Designing a minibinder against DNA polymerase III subunit gamma/tau

The binder covers a surface of DNA polymerase III subunit gamma/tau made of helices, the face of a β-sheet and adjoining loops, where hydrophobic side chains lie among many arginines.

Target sequence: MKFSTREDIEAPADYVFSQVSDFASFERRALRHGAQVSRVDQNGGTPDVGTQWKIAFKFRGRNRKLDATLEEIESPVGYSVAGASDGMTIRTNVELVPLSPTRTRILVGVELRSKSFTARLVLESMKLAKTKLNKRFRARVVEFAEDIEDRYRKGG

Starting binder, 89 residues in four helices: MKFKLTDEEEAKLFRLLRKLFEEADDDDEIDATLDEIEAFVDKLDDGNDDEDDAAIKEARKKGGRKSKRVERFAAGFFDAVLDLIFRNQ

Here is the predicted structure of the unmutated complex.
């Protein structure tokens, strides 16, 4: 099951890339919101292909675990992350297209696949609401893009 | 199109699917029923992944208005996935 959208950001591609690929900021924010995030390699270096995270979080009172791997990354073009949780796989793709020196298009894709029978039941139920879920997905990407644009305007 | 099921195993699977789509009234019941289905299915041989989708779709249709609870549960799961991807502010 795939979701994709695009948004235009009034910022240069290298700035937008620095924001979308700032995985260290993701780790810090996730910790502040009660998720546990750790890198498997513990080296603290700049993430590259093969970097892995273990993420523990709560969903509806249940403890969930997600293993994430950075599979592709190229500045300022984009990146791909593959995740696995609870019989579900989650692939996220981010691609940047420079439209001008000060304007960038971000393309965001999310693909969900099931590896278990119960995950398959969940995905089949999502397909009935695909239009509504796509609207929620687009709204989250818009908020994300607007936050990047606002940060660029306030100080670059 | 299906697990290698005896008649009794097939009947039990369809009872669990009806429980999920027709009887579960809230998220806790949906979760408990999904756990029950997973425990049952883990004991079975699965010979065909792609054909199981048709059985699931048919059971969901028979659930009618009750299947909306499962749909809302799945939407909440999707929202949690988006929160993880987009670094919940």

All structures here are computed, and the effect of each substitution is inferred from those models rather than measured. Each step alters the working design, the best binder so far, and is compared with it.

1. Does K57Q+D79H reduce the binder's affinity for the target? Prediction: yes, it reduces it. Binder K57, in helix 3, only grazes target E124, while D79, in helix 4, forms a salt bridge with target R136. Losing that charge pair may matter, but the variant cannot be placed on the target with confidence, so its contacts offer no explanation. Both substitutions are dropped.

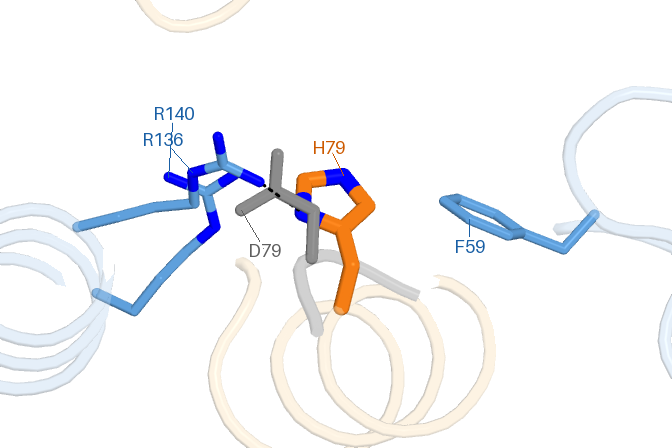
D79H near target F59, R136 and R140, with the old side chain gray, the new one orange and target residues blue. Only one of the repeated predictions is pictured each time, with dashes for its possible hydrogen bonds; the description keeps to bonds found in a majority of the models.

2. Is binding stronger or weaker with F77L+D79E+R87K? Prediction: stronger. In helix 4, L77 keeps target F59 and trades M88 and M126 for F57 and R64. The longer E79 retains the bridge to target R136 and also packs against it. In the tail, K87 gives up contacts with target Q19, D22 and F26 to lie against H33 and make a backbone hydrogen bond with R29. Their contributions cannot be separated, and all three enter the working design.

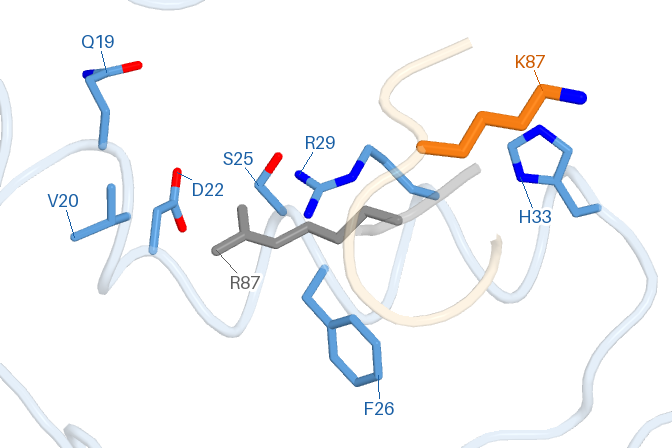
R87K with target Q19, D22, F26, R29 and H33.

3. What is the call on E38Q+A75S: keep, cut or indifferent? Prediction: keep; binding improves. In helix 2, Q38 preserves the hydrogen bond to target T118 and adds one to its backbone, perhaps because an amide can donate as well as accept. In helix 4, S75 rests on target L133 as alanine did. The pair is carried forward.

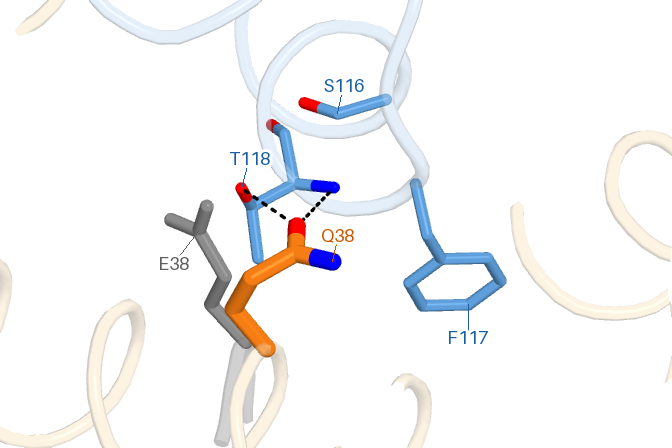
E38Q beside target S116, F117 and T118.

4. Does D31W+R60I+V81F hurt binding? Prediction: no, it helps greatly. In helix 2, W31 replaces salt bridges to target R62 and R64 with packing on both and on F59, and hydrogen-bonds to the target's R60 backbone. In helix 3, I60 exchanges polar bonds to target E124 for packing there, and keeps L128. In helix 4, F81 settles onto target L66, I90 and V110, improving on valine's glancing contacts. Added hydrophobic burial plausibly explains the joint gain, and all three stay.

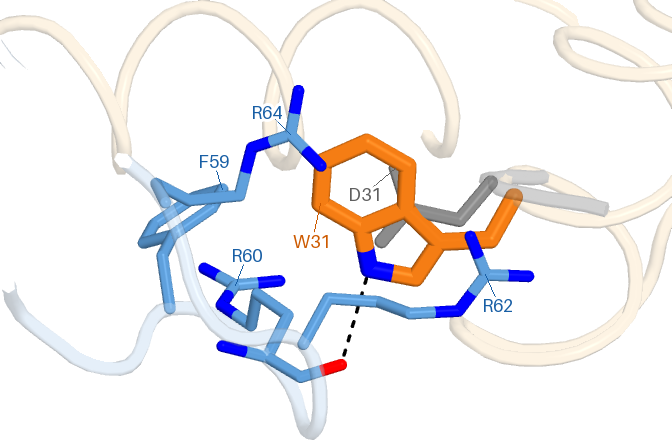
D31W among target F59, R60, R62 and R64.

5. Is S75P+F81Y+I85Y likely to harm binding? Prediction: yes, severely. All three sit in helix 4 and still touch the target: P75 at A129 and L133, Y81 with a hydrogen bond to S85, and Y85 at T92. However, binder L17 and I56 lose some packing. Proline tends to distort a helix, making it a suspect, though the cause is not isolated. The set is dropped.

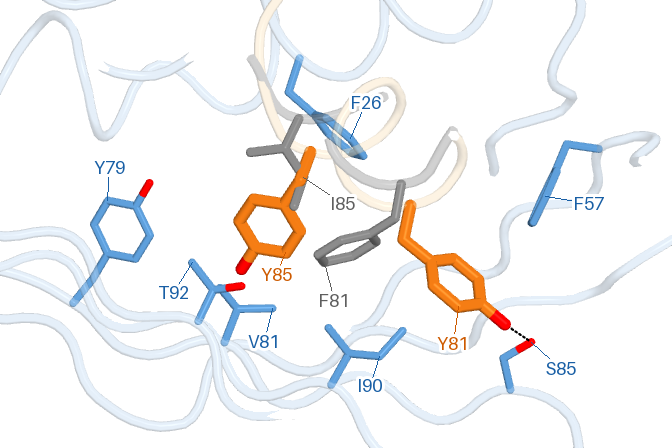
F81Y and I85Y with target F26, F57, S85, I90 and T92.

6. Does F73Y+Q89N make the binder bind better? Prediction: no, it binds worse. In helix 4, Y73 keeps target F59 and hydrogen-bonds to R64, but leaves the target's R60. Binder W31 also loses its bond to that residue's backbone. The terminal N89 merely brushes target R32, as glutamine did. Neither is kept.

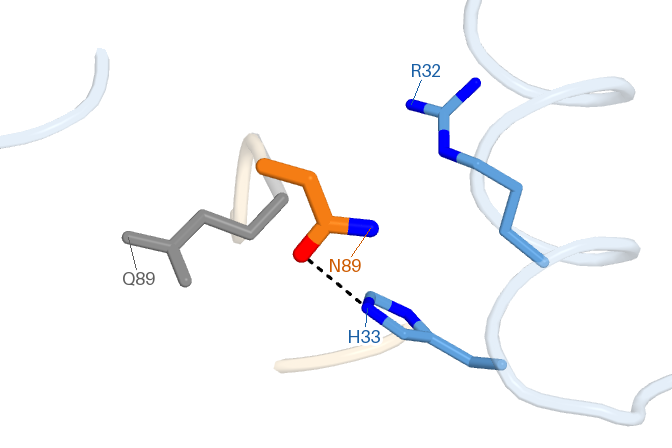
Q89N near target R32 and H33.

7. Does F73Y alone reduce affinity? Prediction: yes, it does. Packing on the target's R60 again disappears, along with binder W31's hydrogen bond and binder D35's salt bridge to target R62. The added hydroxyl seems to unsettle how the binder holds this loop, which could account for the previous step too. F73 stays.

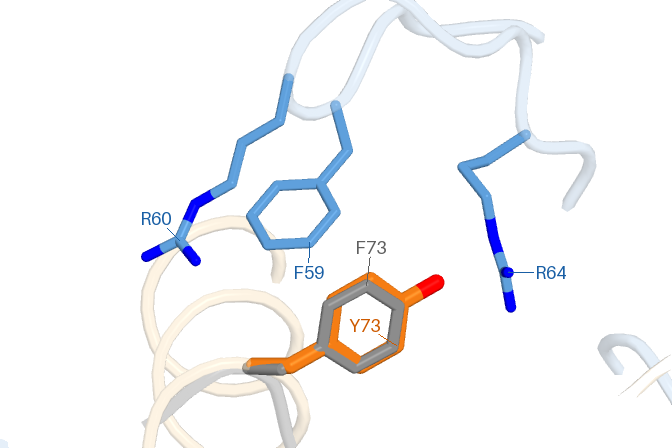
F73Y beside target F59, R60 and R64.

8. Stronger or weaker with D52F+E71D+S75D? Prediction: weaker. In helix 3, F52 reaches target F117, where aspartate had no stable contact. In helix 4, the shorter D71 hydrogen-bonds to target S125 but forfeits L128, A129 and a salt bridge to K132. D75 swaps packing on target L133 for a bridge to R136. The new contacts apparently fail to repay the lost ones, and the set is discarded.

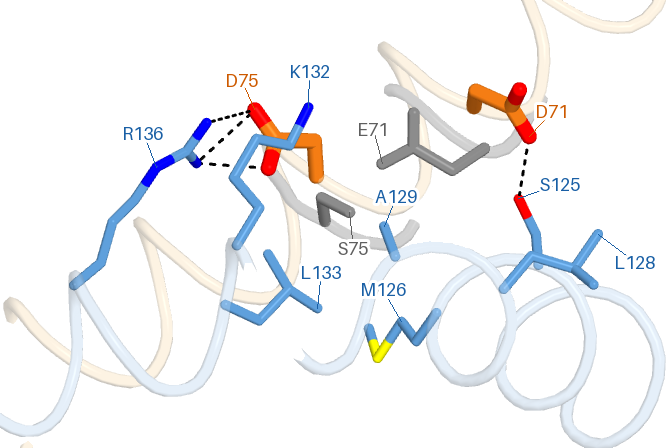
E71D and S75D along target S125, L128, A129, K132, L133 and R136.

9. Keep, cut or indifferent for E71V? Prediction: indifferent; binding is about flat. Valine retains only target L128, losing S125, A129 and the K132 salt bridge, while binder A74 and L82 pick up contacts. The bridge therefore looks dispensable, and its loss alone is unlikely to explain the previous step. With no gain, E71 remains.

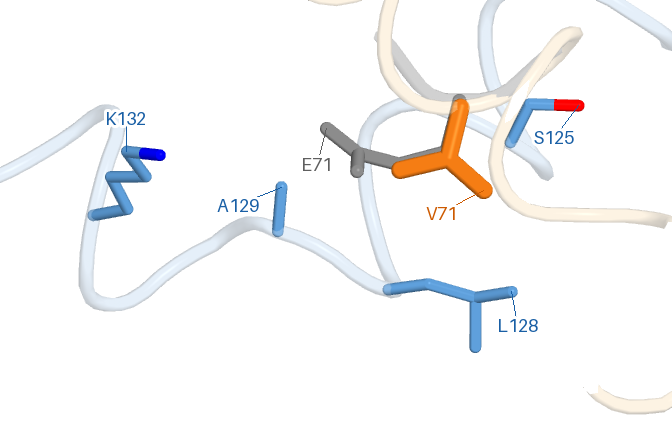
E71V with target S125, L128, A129 and K132.

10. Does W31Y+F78L+N88D hurt binding? Prediction: no, it is essentially unchanged. Y31 still lies on target R62 and bonds to the backbone, now at F59. In helix 4, L78 meets the same target residues as phenylalanine: F3, L112, M126 and L133. In the tail, D88 loses packing on target F144 and a hydrogen bond to D147. The similar replacements may preserve enough of the fit, but none is adopted.

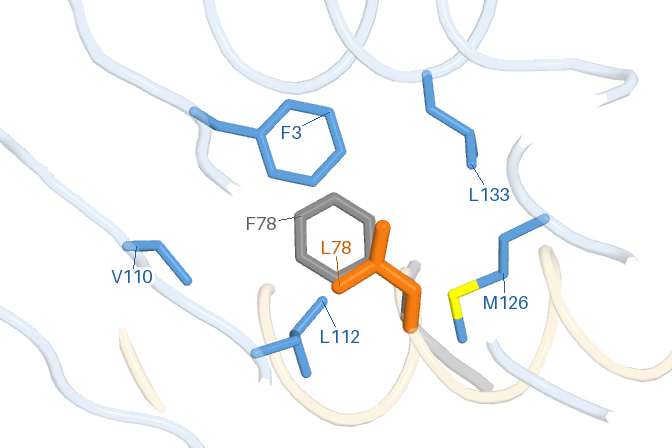
F78L among target F3, V110, L112, M126 and L133.

11. Is D52K likely to be harmful? Prediction: no, likely beneficial. Aspartate has no lasting contact here, whereas lysine packs on target F117, and binder L20 gains target L121. Lysine's long hydrocarbon stem and positive tip can both suit an aromatic ring. Phenylalanine reached the same ring in step 8, but its companions obscure its effect. K52 joins the working design.

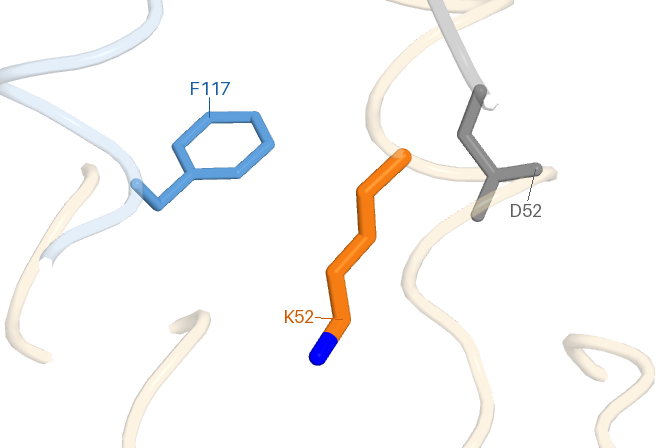
D52K beside target F117, with the old binder laid onto the new pose.

12. Does L13A improve binding? Prediction: no, it binds worse. From helix 1, L13 packs on target F117, and alanine is too short to hold that contact. This single substitution suggests that covering the ring matters, so leucine is retained.

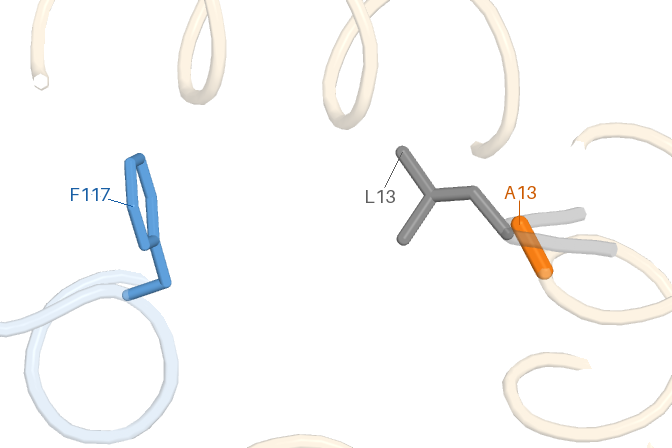
L13A beside target F117.

13. Does F81Y reduce affinity? Prediction: no, it leaves it about as is. Tyrosine keeps phenylalanine's contact with target I90 and adds S85, so the site appears to have room for a hydroxyl. That points toward S75P or I85Y as the trouble in step 5. F81 stays.

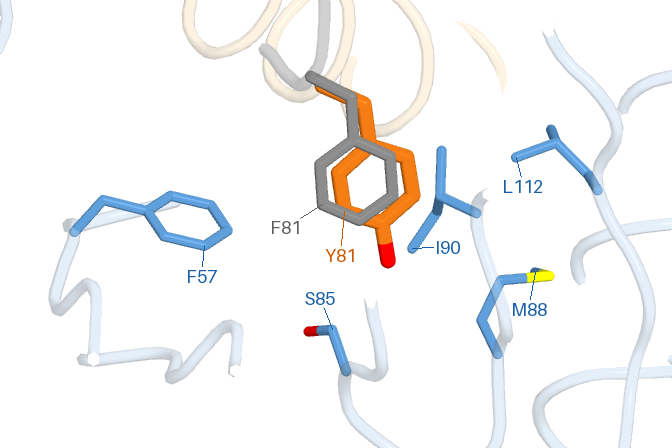
F81Y with target F57, S85, M88, I90 and L112.

14. Is the D53N+F73Y variant's binding stronger or weaker? Prediction: much weaker. In helix 3, D53 packs on target R120 and forms a salt bridge with it, while neutral N53 has no persistent contact. Y73 again leaves the target's R60, and binder W31 loses its hydrogen bond and target F59. The drop exceeds that of F73Y alone on the earlier working design, hinting that the acid matters. Both are rejected.

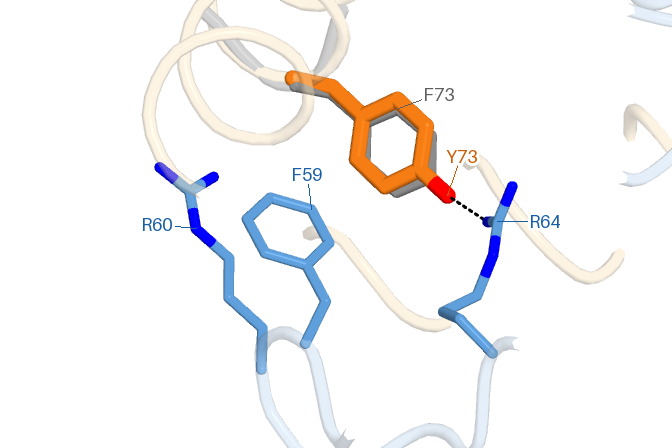
F73Y near target F59, R60 and R64.

15. What is the call on F73Y+I85F+Q89N? Prediction: cut; binding worsens. F85 reaches target L66 but loses a backbone hydrogen bond to R29, and N89 loses one to target H33. Y73 bonds to target R64, yet binder W31 suffers the same losses as before. F73Y could explain the decline by itself, leaving the other two hard to judge.

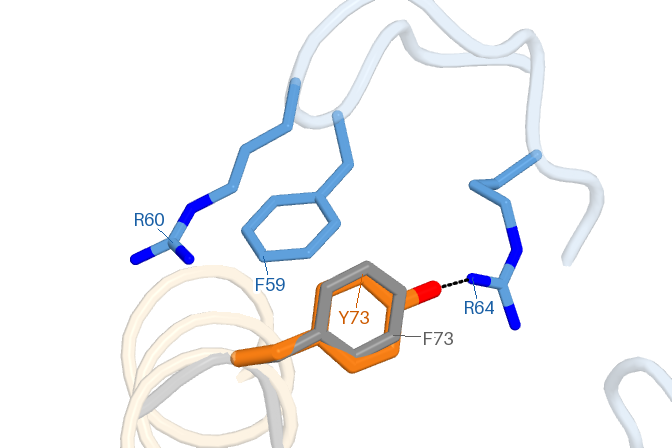
F73Y with target F59, R60 and R64.

16. Does F73Y+L84Y hurt binding? Prediction: yes, badly. Near the end of helix 4, L84 fits against target A30, I55 and F57, and tyrosine trades I55 for H33. The familiar losses at binder W31 recur. The larger, more polar ring at 84 may add to the cost of Y73, and neither is taken up.

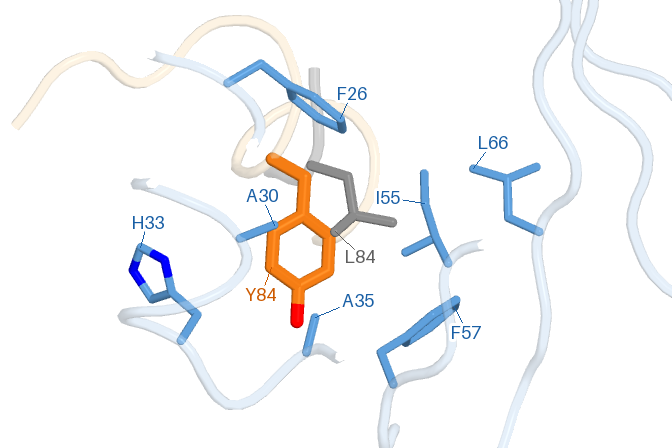
L84Y among target A30, H33, I55 and F57.

17. Is L17I+I60L+F73V likely to be harmful? Prediction: yes, very. In helix 1, I17 keeps target F117 but loses L121. L60 shifts from target L128 to L121, keeping E124. The small V73 scarcely reaches target F59 and R60, and binder W31 again loses its hydrogen bond. Shape seems to matter even among hydrophobic residues, though the blame cannot be divided. All three are dropped.

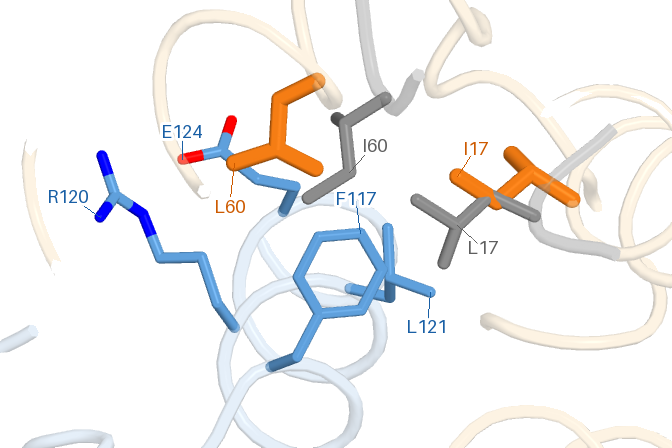
I60L and L17I with target F117, R120, L121 and E124, the old binder laid onto the new pose.

The best design overall comes from step 11 and carries D31W+E38Q+D52K+R60I+A75S+F77L+D79E+V81F+R87K. It has a confidently modelled interface and is predicted to bind far better than the start.

Final binder: MKFKLTDEEEAKLFRLLRKLFEEADDDDEIWATLDEIQAFVDKLDDGNDDEKDAAIKEAIKKGGRKSKRVERFASGLFEAFLDLIFKNQ

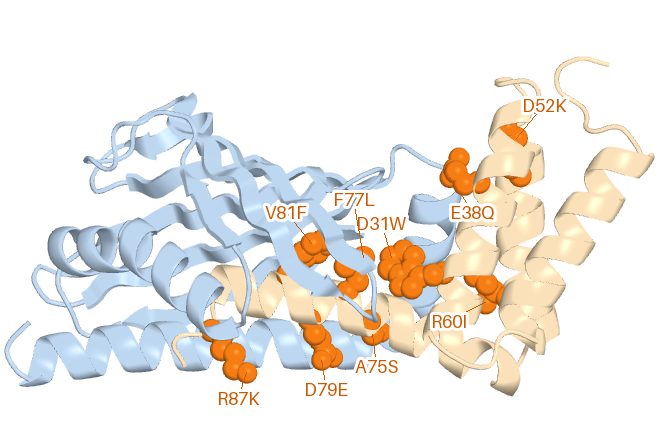
The final complex, with the target pale blue, the binder pale orange and side chains that differ from the start as orange spheres.

What does this target want from a binder? The predictions favor a hydrophobic cover over target F117 and L121, supplied by binder L13, L17, L20, F21, I37 and I56, with lysine preferred to aspartate at 52. Nearby, binder Q38 hydrogen-bonds to target T118, and I60 packs on target E124 and L128.

At the target's F59–R64 stretch, they favor a large aromatic at binder position 31 and phenylalanine at 73. Helix 4 presents hydrophobic residues at 77, 78, 81, 82, 84 and 86 to the target's sheet and flanking helices. Tyrosine is tolerated at 81, and Y31 with L78 appears acceptable in the combination tried. Acids at binder positions 53, 79 and 83 pair with target R120, R136 and R140, whereas the charge at 71 seems optional.

The clearest predicted losses to avoid are L13A and F73Y, each seen alone. Proline at 75, asparagine at 53, valine at 73 and tyrosine at 84 or 85 also warrant caution, though they appear only in combinations with much weaker predicted binding.